Engineer: The target is HicB-like antitoxin of toxin-antitoxin system domain-containing protein: MQRIIKAEIYFDGESYCARTLDIDVFTQGKTLDEVIKNLKEAVALHLEDEVGYGLQGQSSILAMMEVAV

The starting nanobody, numbered sequentially rather than by an antibody scheme, is: QVQLVESGGALVQPGGSLRLSCAASGFTFRSYVMRWYRQAPGKEREWVATIGRRGRYTAYEDSVKGRFTISRDDARNTVYLQMNSLKPEDTAVYYCAKSDSLGPYGIGGNSWGQGTQVTVSS

The predicted pose of the binder on its target:
């Protein structure tokens, strides 16, 4: 069974930021690629601490990104 | 205060193995995610591996996957990096980090050791 973690990604004027909605994870990166990589690890580490860790199949992140036009 | 002391770096031939150690003190070791970084001459410090607080989660930079293994011994306040099948491009100063950072690619807020030199040369 797959778990989907929802997140927001945005640029705050200095850094890319990522915040999850369903769990308590926040991270930043200098580039979009870095913030995505940081978010992946931060979510995985958060899940390591949850009850039932290792009983799940795969987890994924569904992110919305704010892009100025 | 926080101290991290890396050791085990050496000169080895390609294909060789090394085991790095990082002795930690001045903080509650088992409460922290620990990471290894490396810095080659003329390059920025780059992430190598992460180990979670419980030692169950591990992750590796793509170029070292399958060759390097991170582990921790909470009773000895020590993190290890077993490095196998070493290549010349692994030549760098290796640093362990007490991670207060927001992820592997934002290194502000980390506590660092002084590093240990690994040289892979024929």
């Amino acid at each position: 069974m797959q778990r989907i973690i929802k997140a927001e990604i945005y640029f705050d004027g200095e850094s890319y930021c990522a915040r999850t909605l369903d769990i308590d994870v926040f991270t930043q990166g200098k580039t979009l690629d870095e913030v995505i990589k940081n978010l992946k690890e931060a979510v995985a580490l958060h899940l390591e601490d949850e009850v039932g860790y290792g009983l799940q199949g795969q987890s994924s992140i569904l992110a919305m990104m704010e892009v100025a036009v | 205060q926080v101290q991290l002391v890396e050791s085990g770096g050496a000169l080895v031939q390609p294909g060789g193995s090394l085991r790095l150690s990082c002795a930690a003190s001045g903080f509650t070791f088992r409460s922290y995610v620990m990471r290894w970084y490396r810095q080659a001459p003329g390059k920025e410090r780059e992430w190598v591996a992460t180990i979670g607080r419980r030692g169950r989660y591990t992750a590796y930079e793509d170029s070292v996957k399958g060759r390097f293994t991170i582990s921790r011994d909470d009773a000895r306040n020590t993190v290890y990096l077993q490095m196998n099948s070493l290549k010349p491009e692994d030549t760098a100063v290796y640093y362990c980090a007490k991670s207060d950072s927001l992820g592997p690619y934002g290194i502000g807020g980390n506590s660092w050791g002084q590093g240990t030199q690994v040289t892979v040369s024929s």

Analyst: All structures and outcomes here are model predictions, untested by experiment.

Engineer: Does Y105W, in the binder's CDR3, raise, lower or preserve binding?

Analyst: It roughly preserves predicted binding, and the swap isn't kept. Tyrosine lies against target E34, K37 and N38, while tryptophan finds no stable partner. New CDR2 contacts with target L45 and E48 may compensate.

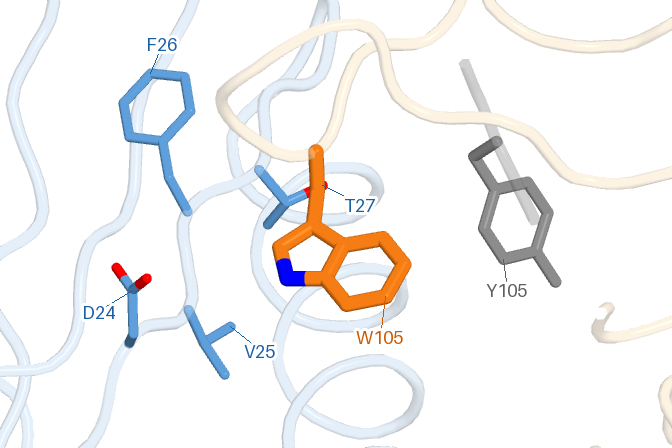
Y105W near target D24 to T27, with the old binder overlaid on the new pose, the old side chain gray, the new orange and target residues blue. Here and below, any dashes link polar atoms that lie close in one sampled model; the discussion ignores those that don't recur across predictions.

Engineer: Would L102W, also in CDR3, tighten or loosen the grip?

Analyst: Neither, the predictions suggest, so leucine stays. Both residues touch target T27 and hydrogen-bond to it through the backbone. The larger ring also reaches target F26, without evident benefit.

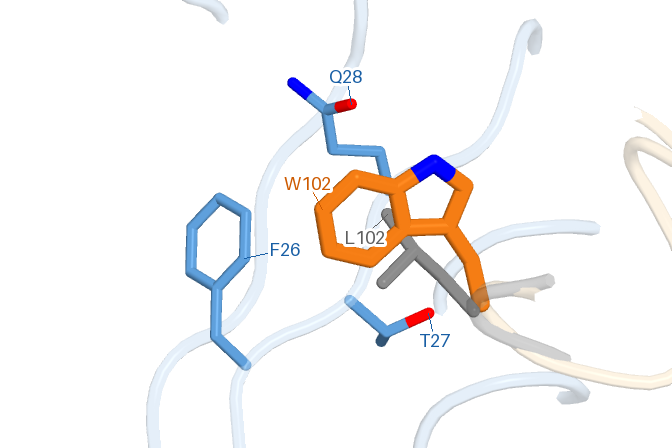
L102W beside target F26, T27 and Q28.

Engineer: Would G106N strengthen the binder's hold?

Analyst: Yes, greatly, in the model, making this the running best. Glycine only grazes target N38, whereas asparagine hydrogen-bonds to T27 on a target strand, and binder S101 settles against target L45. The added amide probably helps anchor CDR3.

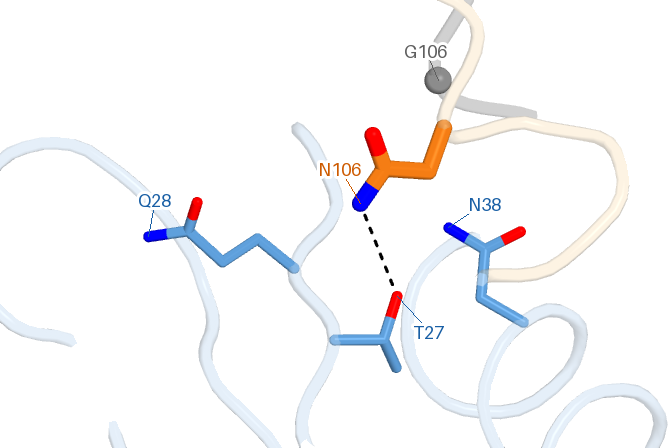
G106N beside target T27, Q28 and N38.

Engineer: Does Y105A damage binding?

Analyst: It does; predicted binding suffers badly, so tyrosine stays. Alanine removes the ring resting against target E34 and K37. No reliable pose emerges, so its own contacts are uncertain.

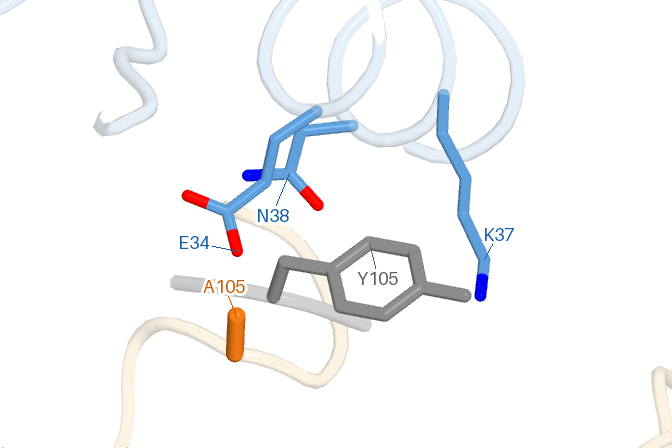
Y105A with target E34, K37 and N38.

Engineer: Does G103L raise, lower or preserve affinity?

Analyst: It lowers computed affinity sharply and is dropped. This CDR3 glycine skims target N38 and E41. Leucine presses against N38, and although new contacts appear elsewhere, binder L102 loses its backbone hydrogen bond to target T27, and binder S101 leaves target L45. The bulk seems to displace the loop.

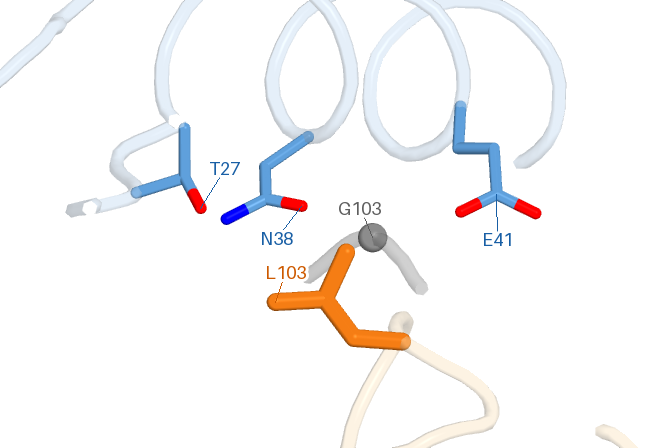
G103L beside target T27, N38 and E41.

Engineer: Would L102Q/N106G tighten or loosen the grip?

Analyst: Loosen it considerably, by prediction, so neither swap is kept. Glutamine retains the backbone bond to target T27, but glycine gives up asparagine's hydrogen bond there, and binder S101 parts from target L45. Undoing the earlier gain could explain this, though glutamine's share isn't isolated.

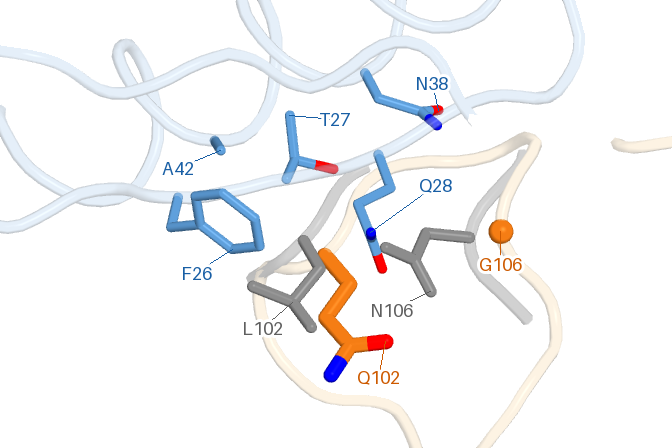
L102Q/N106G with target F26, T27, Q28, N38 and A42.

Engineer: Would R56Y/Y105H strengthen binding?

Analyst: No, modelled binding weakens, and the running best stands. In CDR2, tyrosine keeps the packing and backbone bond with target E48 but lacks arginine's additional hydrogen bond to that residue's backbone. In CDR3, histidine keeps the contacts with target E34, K37 and N38. Either swap, or both, could be responsible.

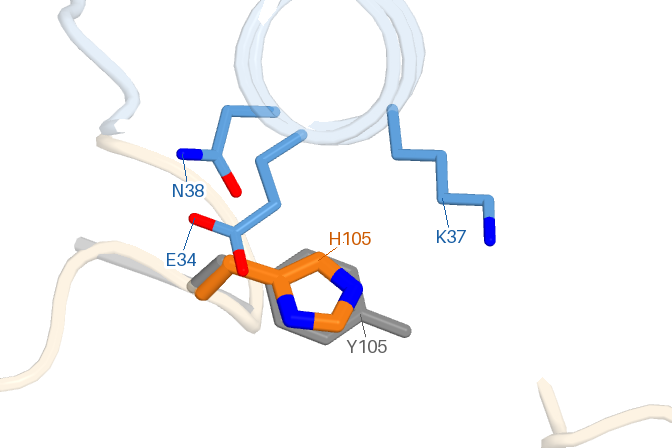
Y105H beside target E34, K37 and N38.

Engineer: Does P104H harm binding?

Analyst: It doesn't; predicted binding improves, and the swap joins G106N in the running best. Proline only rests against N38 and E41 on the target helix. Histidine makes backbone hydrogen bonds with both and a further bond to E41, while binder R54 gains a backbone bond to target E48. Unlike proline, histidine can donate hydrogen bonds, which plausibly suits this polar patch.

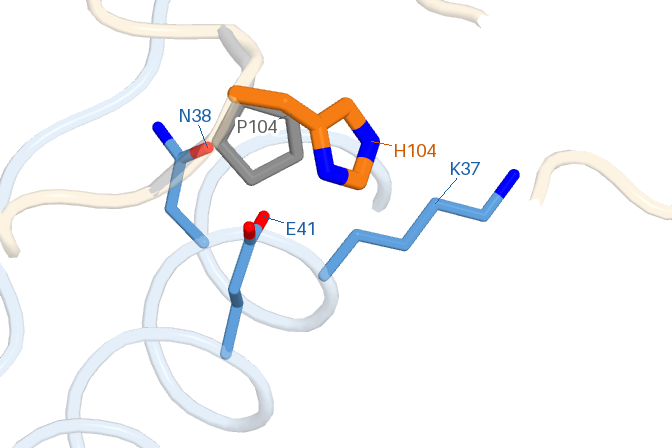
P104H beside target K37, N38 and E41.

Engineer: Does Y57P, in CDR2, raise, lower or preserve binding?

Analyst: It lowers expected binding steeply and is discarded. Tyrosine lies along target E41, A44, L45 and E48. Proline loses the E41 contact and the backbone bond to E48, and binder R53, R54 and G55 lose their backbone bonds to E48 too. Its rigid ring and missing backbone NH probably disrupt the loop, which a new salt bridge from binder R56 to target E48 doesn't offset.

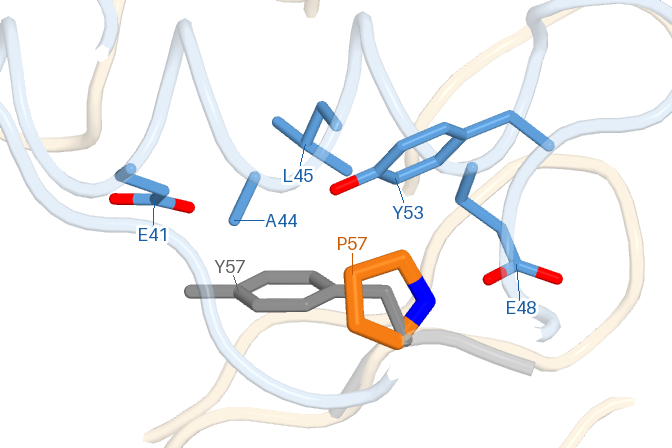
Y57P with target E41, A44, L45, E48 and Y53.

Engineer: Would D100L, in CDR3, tighten or loosen the hold?

Analyst: Loosen it, in the model, so aspartate stays. It only brushes target L45, and leucine makes no lasting contact. The contacts don't explain this loss.

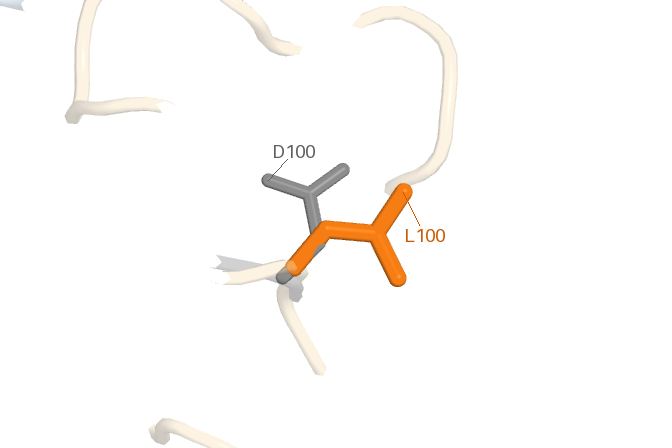
D100L, with no target residue near enough to draw.

Engineer: Would R56M/H104Q strengthen the grip?

Analyst: Yes, predicted binding strengthens, and both swaps enter the running best. Methionine keeps arginine's contacts with target E48 and Y53. Glutamine retains the backbone bonds to target N38 and E41, loses histidine's extra bond to E41, and adds packing against target K37. Binder R54 gains a bond to target E48's backbone, and binder N106 gains a backbone bond to target N38, against which binder Y105 stops packing. This step can't credit either swap alone.

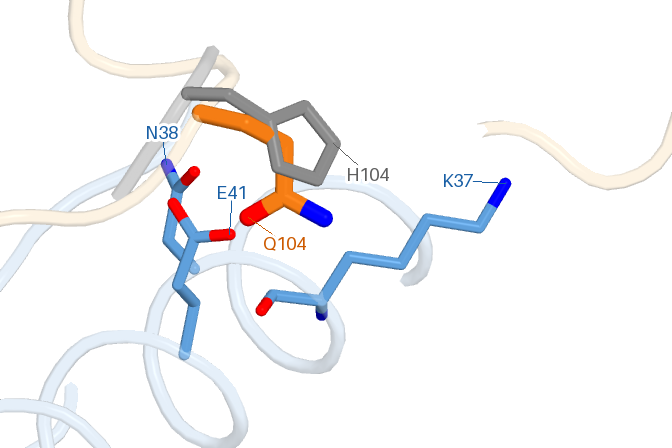
H104Q beside target K37, N38 and E41.

Engineer: Does G103I damage binding?

Analyst: It does, severely, by prediction, so glycine stays. Glycine sits lightly against target N38, E41 and A42, while isoleucine holds no consistent contact. Binder L102 loses its backbone bond to target T27, and binder Q104 loses hold of target K37 and N38. There appears to be little room for a side chain.

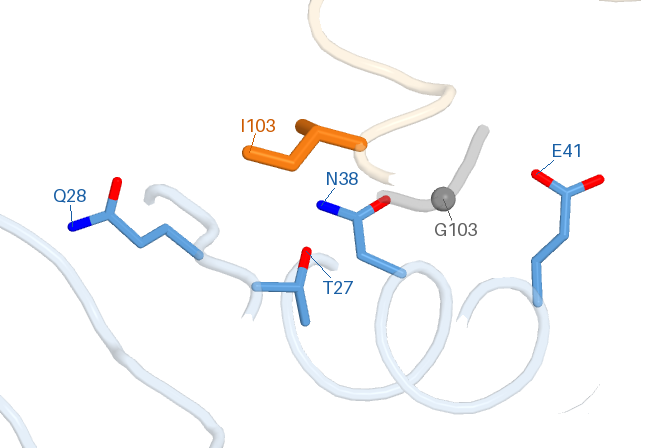
G103I with target T27, Q28, N38 and E41.

Engineer: Does Q104N raise, lower or preserve affinity?

Analyst: It lowers modelled affinity greatly, so glutamine remains. Asparagine sustains none of glutamine's contacts with target K37, N38 and E41, and binder N106 loses its backbone bond to target N38. Being a carbon shorter, it may fit the helix poorly, although compact proline stays in contact, so length is probably not the whole reason.

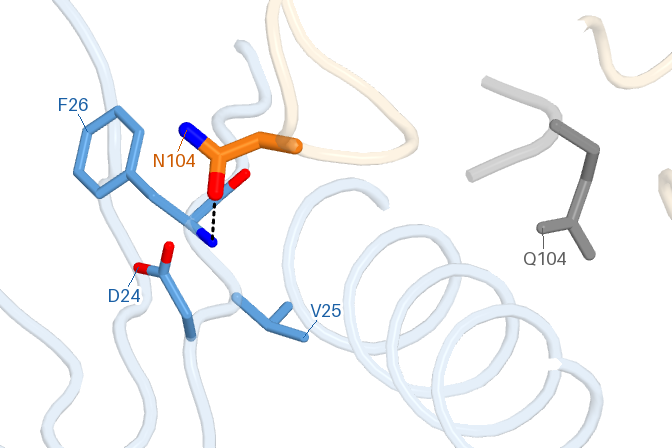
Q104N near target D24, V25 and F26, with the old binder overlaid on the new pose.

Engineer: Would G103T tighten or loosen the grip?

Analyst: Loosen it markedly, the model predicts, and it isn't kept. Threonine leans on target N38, which glycine scarcely meets. Packing around target L45 rearranges, binder Q104 leaves target K37, and binder L102 again loses its backbone bond to target T27. Even a smaller, polar side chain seems to crowd the loop.

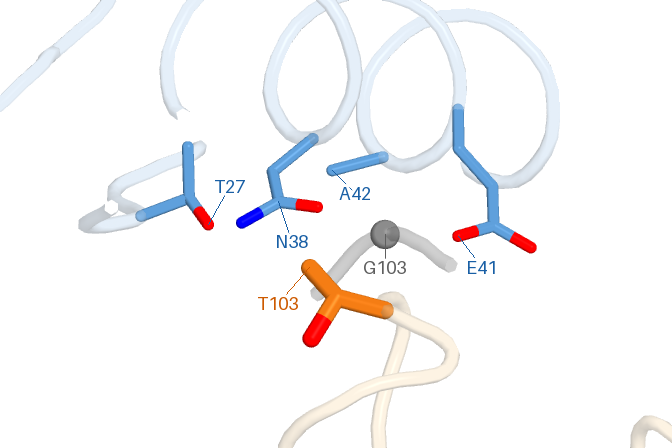
G103T beside target T27, N38, E41 and A42.

Engineer: Would R53N, in CDR2, strengthen binding?

Analyst: No, computed binding is far weaker, so arginine stays. The backbone bond to target E48 survives, but the salt bridge with target D49 becomes an ordinary hydrogen bond. That suggests positive charge matters beside this acidic patch.

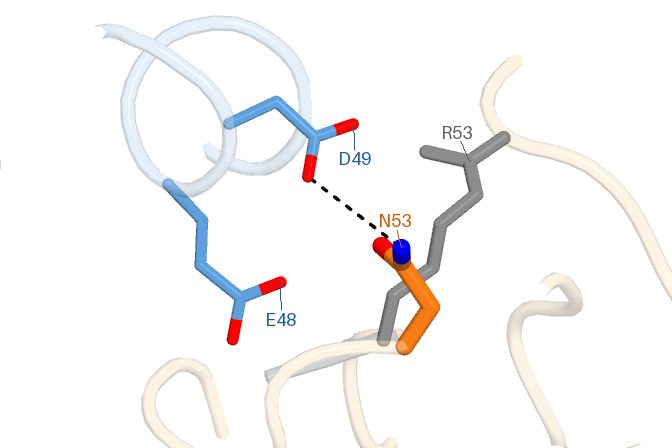
R53N beside target E48 and D49.

Engineer: Does Y105S hurt binding?

Analyst: It does; expected binding falls a long way, and the swap is dropped. Serine keeps the backbone bond to target N38 and adds a hydrogen bond there, but loses the packing against target E34 and K37. Binder Q104 also leaves target K37, and binder N106 loses its bond to target N38. As with alanine, a small side chain seems a poor substitute for the ring.

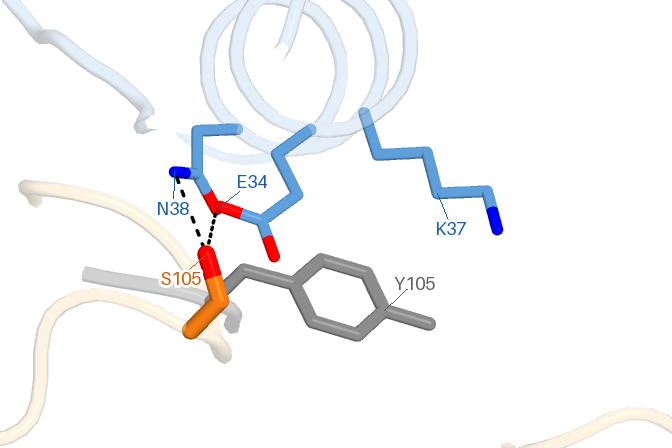
Y105S beside target E34, K37 and N38.

Engineer: Which design is best overall?

Analyst: The one carrying R56M/P104Q/G106N, predicted to bind far better than the start and with a confidently modelled interface: QVQLVESGGALVQPGGSLRLSCAASGFTFRSYVMRWYRQAPGKEREWVATIGRRGMYTAYEDSVKGRFTISRDDARNTVYLQMNSLKPEDTAVYYCAKSDSLGQYNIGGNSWGQGTQVTVSS

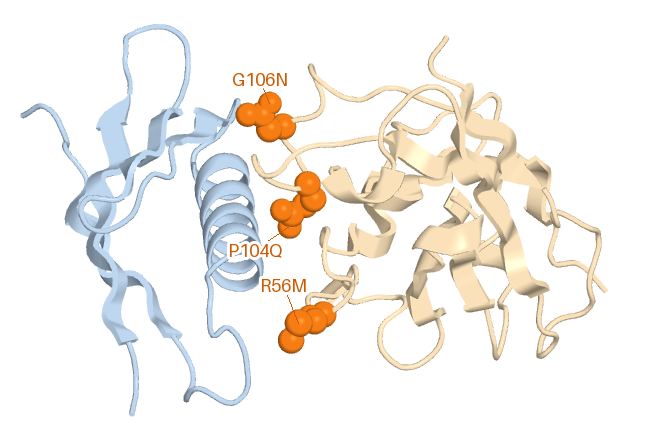
The final complex, with the target pale blue, the binder pale orange and the R56M/P104Q/G106N side chains as orange spheres.

Engineer: What does this target want from a binder?

Analyst: The predictions favor positive charges facing its acidic residues, with binder R53 at target D49 and, though never varied, binder R35 at target E41. They favor binder Y57 lying along the helix, with the CDR2 backbone bonded to target E48. Binder position 56 can carry uncharged methionine, at least alongside Q104.

In CDR3, they favor asparagine at 106 bonding to target T27, glutamine or histidine at 104 against target N38 and E41, and glycine at 103, which apparently lets the backbone at 102 reach target T27. Position 105 seems to want a large aromatic: tyrosine covers target E34 and K37, although tryptophan fares similarly without those contacts.

They disfavor added bulk at binder position 103, asparagine at 53 or 104, proline at 57, leucine at 100 and small residues at 105. A new contact brings no predicted gain here when it costs the loops their backbone hydrogen bonds to the target.